Design review of a minibinder against a DUF1310 family protein from Lactococcus piscium

Target sequence, which may be a single domain of the protein: MNRQALNDEMVAVVKSDEAHKIVEHEVKSLDEEAFTPEGVIKSYEINYKSIKYNPMGSIMFDVIINRDSNLVVSCSLNKRSGILSSGGVVLSENLVGLTERKGG

Starting binder, 89 residues: DPLPPLEIDVKIEKKGGRLRIRLKIRLRENSEESMREIEAVKEAILKVARENVSEEDTAMVENNLNFIVDKLGGAERALVLRDTELPLQ

Modelled complex:
Amino acid sequence: MNRQALNDEMVAVVKSDEAHKIVEHEVKSLDEEAFTPEGVIKSYEINYKSIKYNPMGSIMFDVIINRDSNLVVSCSLNKRSGILSSGGVVLSENLVGLTERKGG
Amino acid sequence: DPLPPLEIDVKIEKKGGRLRIRLKIRLRENSEESMREIEAVKEAILKVARENVSEEDTAMVENNLNFIVDKLGGAERALVLRDTELPLQ
């Protein structure tokens, strides 16, 4: 059985420069001042232990915001013919609250 | 006025040989009615996809929407943002 090799492949995809660019783009859509002193989002970290995949082409994982496990962006990535794209994001309750406080 | 328990904004456009689907769901109170409305939106989006994009792309849209529905079903409050652009068949 080679389940570890398949898991290692999915981790490599999520660690790729392409995946990080997609995650950064999604995070900046939540806070256009992300990663600056004016933003409410200061950092992100991918939780590589949260990776789940669908062999039909979807890789799912959680992104931890501001080193706070209650601030989560759940991401879905699609890999089609070698091309990675975002399938959408789901924000946890506390992250929704964080982004709404900046808006007013 | 109290905020609604569920807000859904769907924008579907055909332009330049592509189908663009923009979806925003704000869930404030999880209820049977809220989840029924979310499922209905999923089915409506899938119908548009089946009519306009490849089987492969339709399956991808379905997988992504199922991911969203599963996450919302386990949440009391959540925000979904999705912007998808696919070639028209």

The site was a stretch of the target's β-sheet with a helix beside it. The binder's third strand paired with the target's strand at V89 and L91, through backbone hydrogen bonds from binder L81 and L79. Its second helix lay across the sheet, setting binder F67 against target M60, S74, C75 and S76. Salt bridges flanked this centre, from binder E56 and D57 to target R80 and from binder R26 to target E100. All structures and outcomes here are computed predictions, untested by experiment.

Step 1. Predicted affinity for the E56K, L79V variant went down, and the starting design remained the running best. Binder E56 had formed a salt bridge with target R80, while binder L79, on the pairing strand, had rested against target L91 and V96. Lysine reversed a charge and valine shortened a hydrophobic side chain. The variant could not be placed reliably on the target, so neither swap could be singled out.

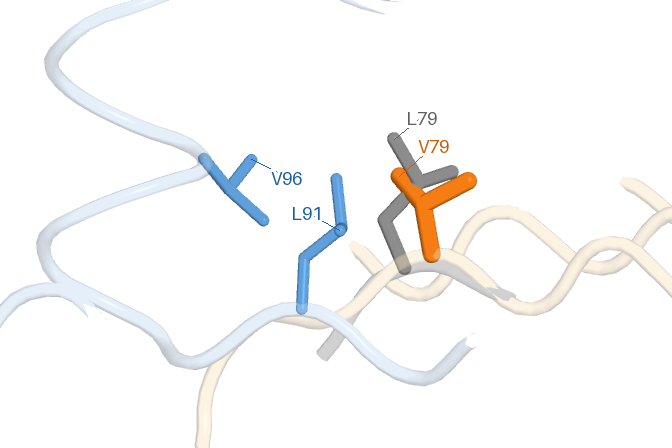
The L79V swap near target L91 and V96, with the old side chain in gray, the new one in orange and target residues in blue. The close-ups each come from a single predicted structure, whose polar contacts are dashed; the discussion ignores those that don't recur across predictions.

Step 2. As a result of R26N and K71Y, much of the modelled affinity was lost, and both swaps were dropped. Binder R26, on the second strand, had paired with target E100, and binder K71, on the second helix, had lain against target S74 and V90. Asparagine cannot form that salt bridge, and a rigid ring may have fitted poorly where a flexible lysine had been. No dependable complex emerged to check either idea.

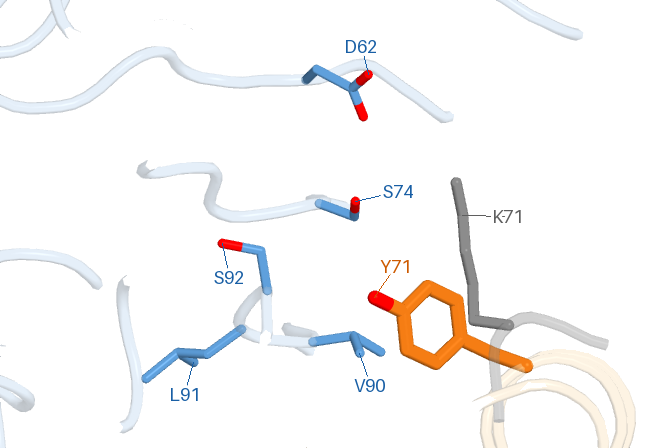
The K71Y swap with target D62, S74, V90, L91 and S92.

Step 3. D1G and R77G together were predicted to make the binder bind far better, and this became the running best. Binder position 1 had no lasting contact with the target before or after. Binder R77, in the loop before the pairing strand, had leaned on target E93, whereas glycine only grazed target V90, L91 and S92. Meanwhile binder R26 gained a salt bridge with target E93 and contact with V96. A more flexible loop may have let the binder settle differently, but the effects of the two swaps were not separated.

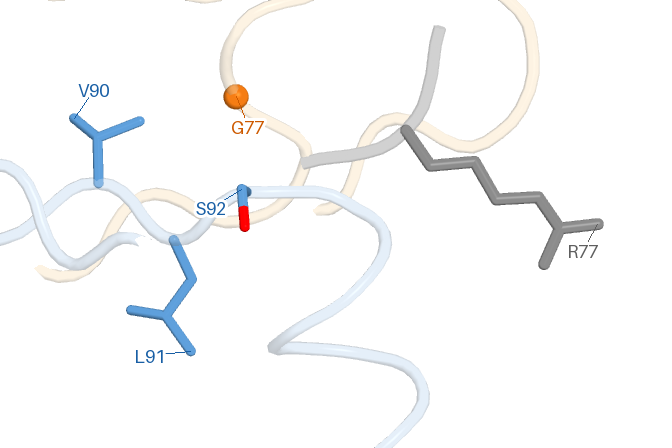
The R77G swap near target V90, L91 and S92, with the old binder laid onto the new pose.

Step 4. Predicted affinity for the V80F variant fell sharply, and the swap was discarded. Binder V80, in the middle of the pairing strand, had sat against target V90. Phenylalanine spread over target G88, V89 and V90, and binder G77 gained a backbone hydrogen bond with target E93, so the contacts alone did not explain the loss. Valine favors strands, and its compact shape may have suited the space better.

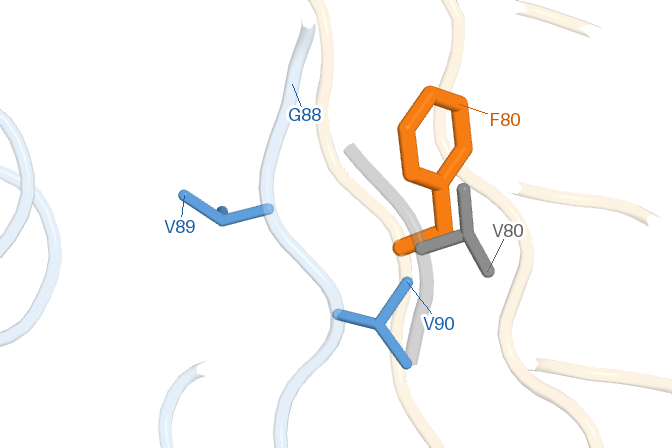
The V80F swap with target G88, V89 and V90.

Step 5. With E56D and E76P, computed affinity was lost, and the running best stood. In that design binder E56 no longer held a steady contact, and the shorter aspartate merely brushed target R80. Proline moved the faint contact of binder loop position 76 from target S92 to E93. Binder R26 also lost its salt bridge with target E93, and binder R82 its packing against target G88. Proline may have stiffened the loop unfavorably, though it was not tried alone.

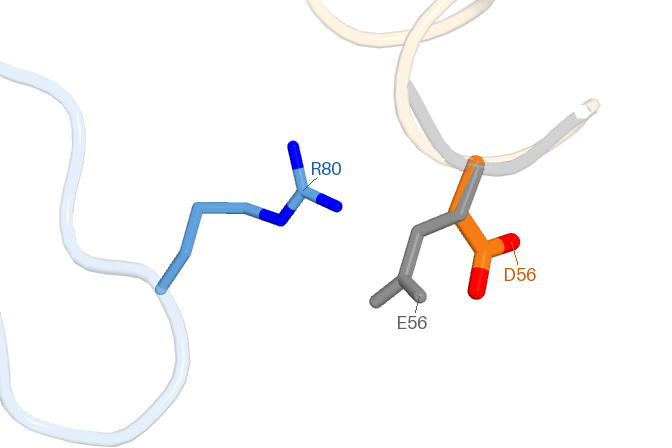
The E56D swap near target R80, with the old binder laid onto the new pose.

Step 6. E29R was predicted to make the binder bind better, and it was carried forward. This binder loop position made no stable contact with the target as either glutamate or arginine, and elsewhere binder L79 lost touch with target V96. The contacts did not account for the gain. One possibility was that a more positive binder suited acidic target residues such as E93 and E100 at a distance.

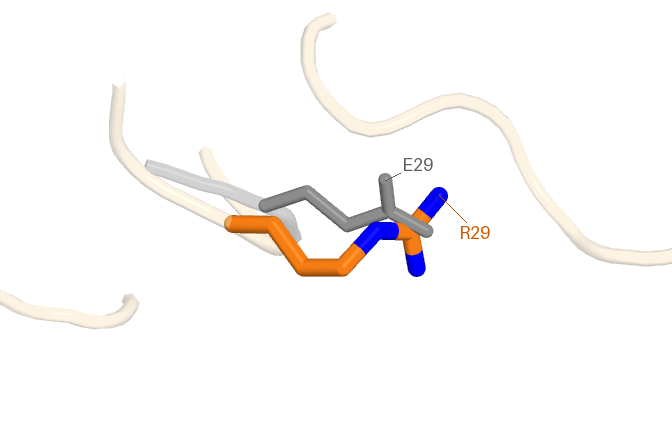
The E29R swap, with no target residue close enough to be drawn.

Step 7. Predicted affinity for the G77R, R82F variant went up, making it the running best. Binder G77 had by then acquired a backbone hydrogen bond with target E93; the restored arginine instead lay against E93 and formed a salt bridge with target E100. On the pairing strand, binder F82 still covered target G87 and G88 but lacked the old hydrogen bond to G87. Glycines leave a flat, exposed backbone that can suit an aromatic ring. Binder N63 gained a hydrogen bond to target S58, binder N64 traded one with target S76 for contact with G87, and binder R26 let go of target E93 and V96. Neither swap could take sole credit.

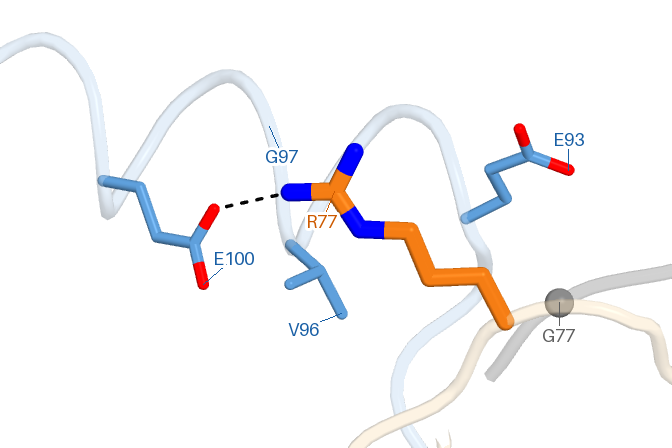
The G77R swap with target E93, V96, G97 and E100.

Step 8. N63Y and L81A together cost modelled affinity and were not kept. Binder N63, on the second helix, had hydrogen-bonded to target N54 and S58; tyrosine lay against target N54, P55 and M56 without those bonds. Binder A81 kept the backbone hydrogen bond with target V89 but lost leucine's packing there. Either the lost polar bonds or the smaller hydrophobic surface could have been responsible.

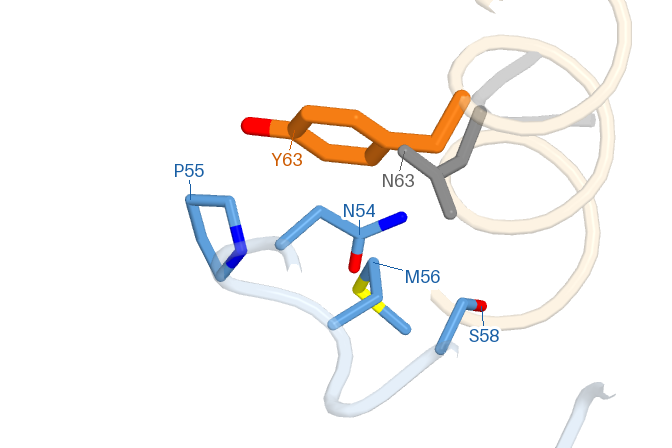
The N63Y swap with target N54, P55, M56 and S58.

Step 9. R77D left the binder's predicted binding about the same, and arginine stayed. Aspartate still touched target E93, but it put like charges close together and gave up the salt bridge with target E100. Binder R26 and L79 both regained contact with target V96, which may have compensated. The salt bridge from position 77 therefore appeared dispensable.

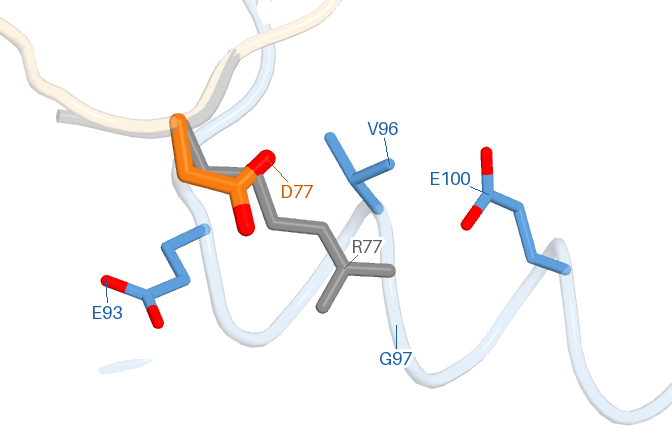
The R77D swap with target E93, V96, G97 and E100.

Step 10. Predicted affinity for the R26K, D57R variant stayed about level, and the running best was unchanged. Binder K26 made no persistent contact where arginine had paired with target E100. Binder R57 placed a positive charge near target R80, formerly aspartate's partner. Such tolerance suggested that these flanking salt bridges contributed little, as is common for charges exposed to water.

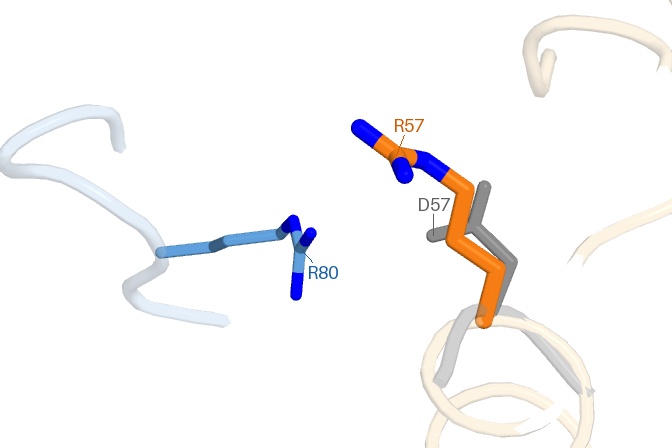
The D57R swap with target R80.

Step 11. As a result of F67L and L79V, expected affinity was lost, and the pair was set aside. Binder L67 touched target S58 and M60 but no longer reached S74, C75 or S76. Binder V79 kept its hydrogen bond and packing with target L91 and added V96. Among other shifts, binder I68 met target V90, while binder N63, R77 and F82 lost their links to target S58, E100 and G88 respectively. The smaller side chains may have changed how the binder sat on the sheet.

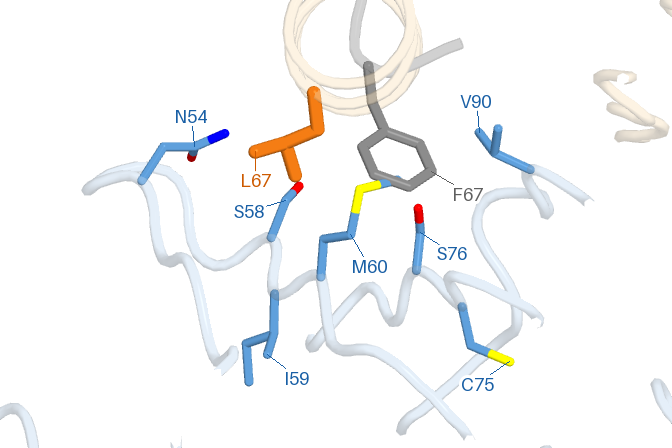
The F67L swap with target residues including S58, M60, C75 and S76.

Step 12. F67L with R77L made the binder bind about as well as before in the prediction, and neither was adopted. Binder L67 retained only target M60. Binder L77 lay against target E93 and V96 without the E100 salt bridge, and binder K71 gained a hydrogen bond to target S74. Since F67L was tolerated here, L79V became the likelier cause of the loss in step 11, although R77L could have masked a cost.

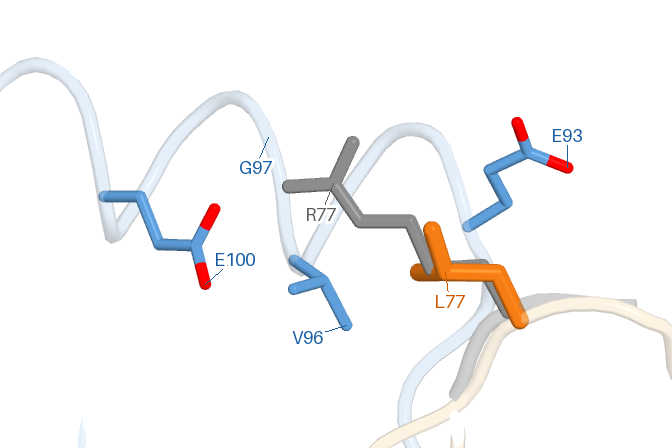
The R77L swap with target E93, V96, G97 and E100.

Step 13. Predicted affinity for the E56F variant hardly moved, so glutamate was retained. In the running best, binder E56 was again salt-bridged to target R80, whereas phenylalanine only skimmed target M56 and R80. Binder D57 and P87 came to rest against R80, so other residues seemed able to cover for the missing glutamate.

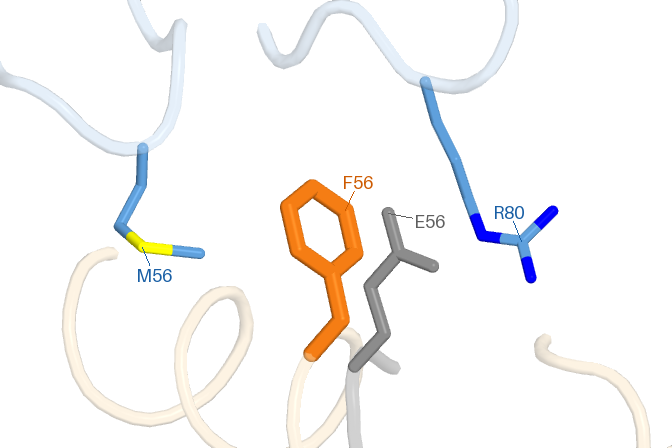
The E56F swap with target M56 and R80.

Step 14. With E56Q and N63D, computed affinity was neither clearly gained nor lost, and the running best held. Binder Q56 disengaged from target R80. Binder D63 lost the hydrogen bond to target N54, kept that to S58, and bonded to the backbone of target M56, G57 and S58, as a carboxylate often does at a turn. Binder A59 also met target M56, and binder D57 and P87 met target R80. The richer network brought no evident net benefit.

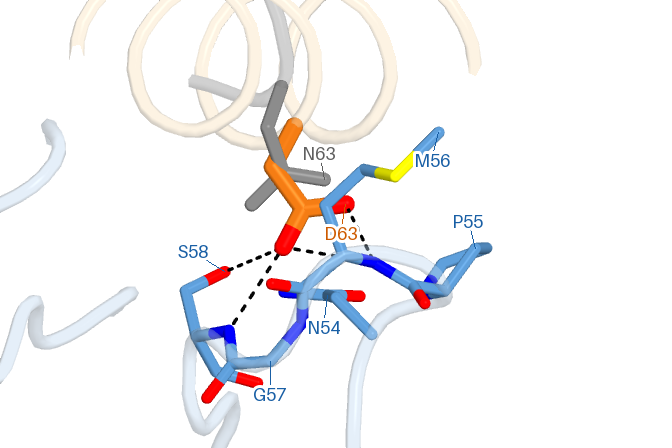
The N63D swap with target N54, P55, M56, G57 and S58.

Step 15. E56W and D57Y were predicted to make little difference to binding and were not carried forward. The binder's salt bridges to target R80 disappeared, but both rings lay against that arginine and the tyrosine hydrogen-bonded to it. Aromatic rings associate well with arginine's flat, charged head, which may have made this an even trade.

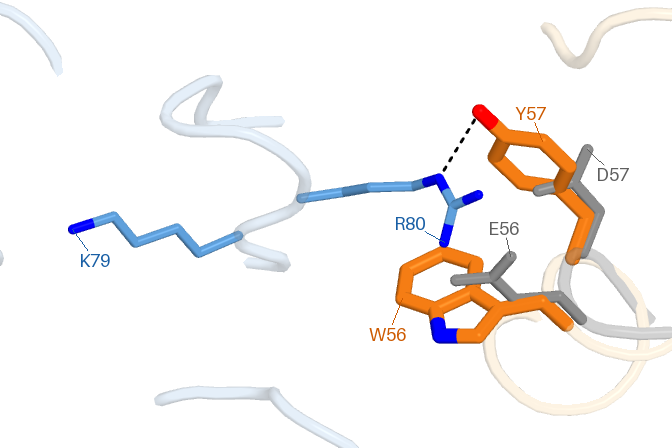
The E56W and D57Y swaps with target K79 and R80.

Step 16. Predicted affinity for the F67Y, F82Y variant stayed much the same, and both phenylalanines remained. Binder Y67 kept target M60, C75 and S76, lost S74, and added a hydrogen bond to the C75 backbone. Binder Y82 covered target G87 and G88 as before. Both sites appeared to accommodate a hydroxyl on the ring.

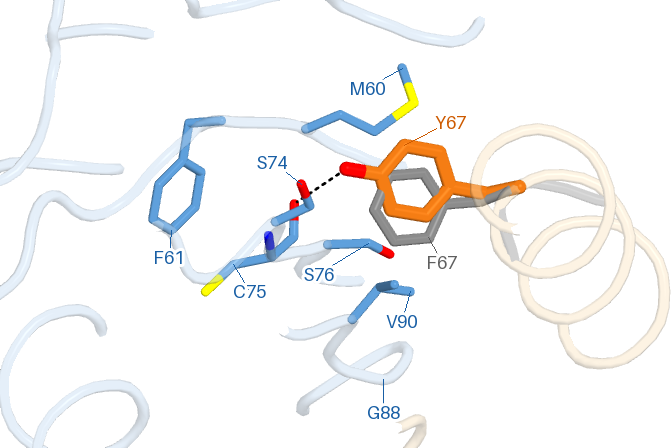
The F67Y swap with target residues including M60, S74, C75 and S76.

Step 17. As a result of F82H, modelled affinity was lost, and the swap was rejected. Binder H82 hydrogen-bonded to the backbone of target G87 but no longer lay across G87 and G88. Since phenylalanine and tyrosine had both covered these glycines without such a bond, coverage seemed the more valuable interaction.

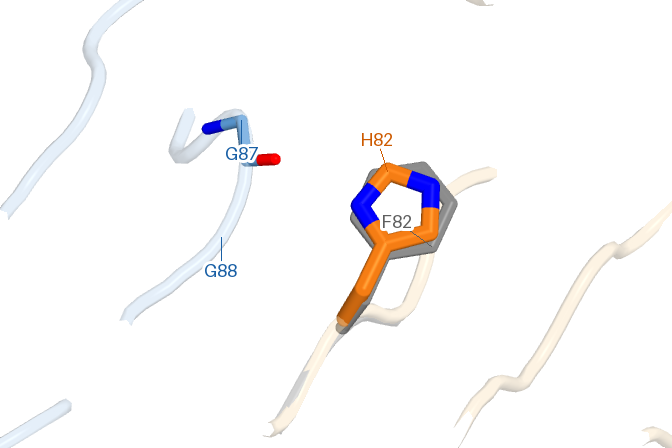
The F82H swap with target G87 and G88.

The best design overall came from step 7. It differed from the start by D1G, E29R and R82F, position 77 having returned to arginine. It was predicted to bind far better than the start, and its interface was modelled with confidence.

Final binder: GPLPPLEIDVKIEKKGGRLRIRLKIRLRRNSEESMREIEAVKEAILKVARENVSEEDTAMVENNLNFIVDKLGGAERALVLFDTELPLQ

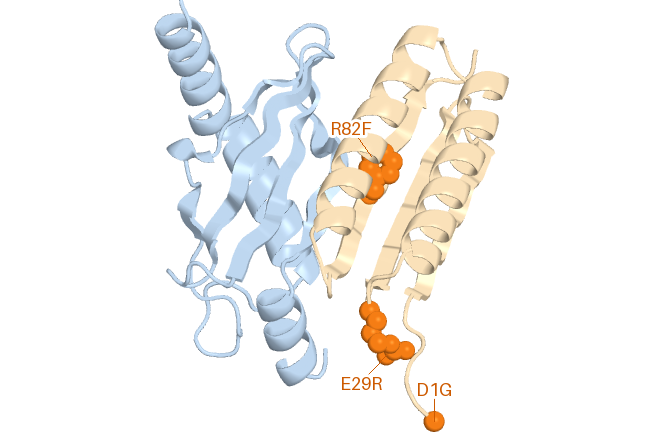
The whole final complex, with the target in pale blue, the binder in pale orange and the side chains that differ from the start as orange spheres.

For this target, the predictions favored a binder strand paired with target V89 and L91, carrying leucines at 79 and 81, a compact valine at 80, and phenylalanine or tyrosine at 82 over target G87 and G88. On the binder's second helix they favored asparagine or aspartate at 63, hydrogen-bonded around target S58, and a ring at 67 against target M60, though leucine passed there in one pairing. Binder M60 and N64 met target N78 but were never varied. Away from the interface, arginine was favored over glutamate at binder 29, while the contribution of G1 was never isolated. Binder positions 56, 57 and 77 accepted quite different side chains, and none of their salt bridges appeared essential.

The clearest swaps to avoid, by prediction, were V80F and F82H. L79V appeared in two losing pairs and deserved caution, as did K71Y, N63Y, L81A and E76P, although each of these was tried only alongside another swap.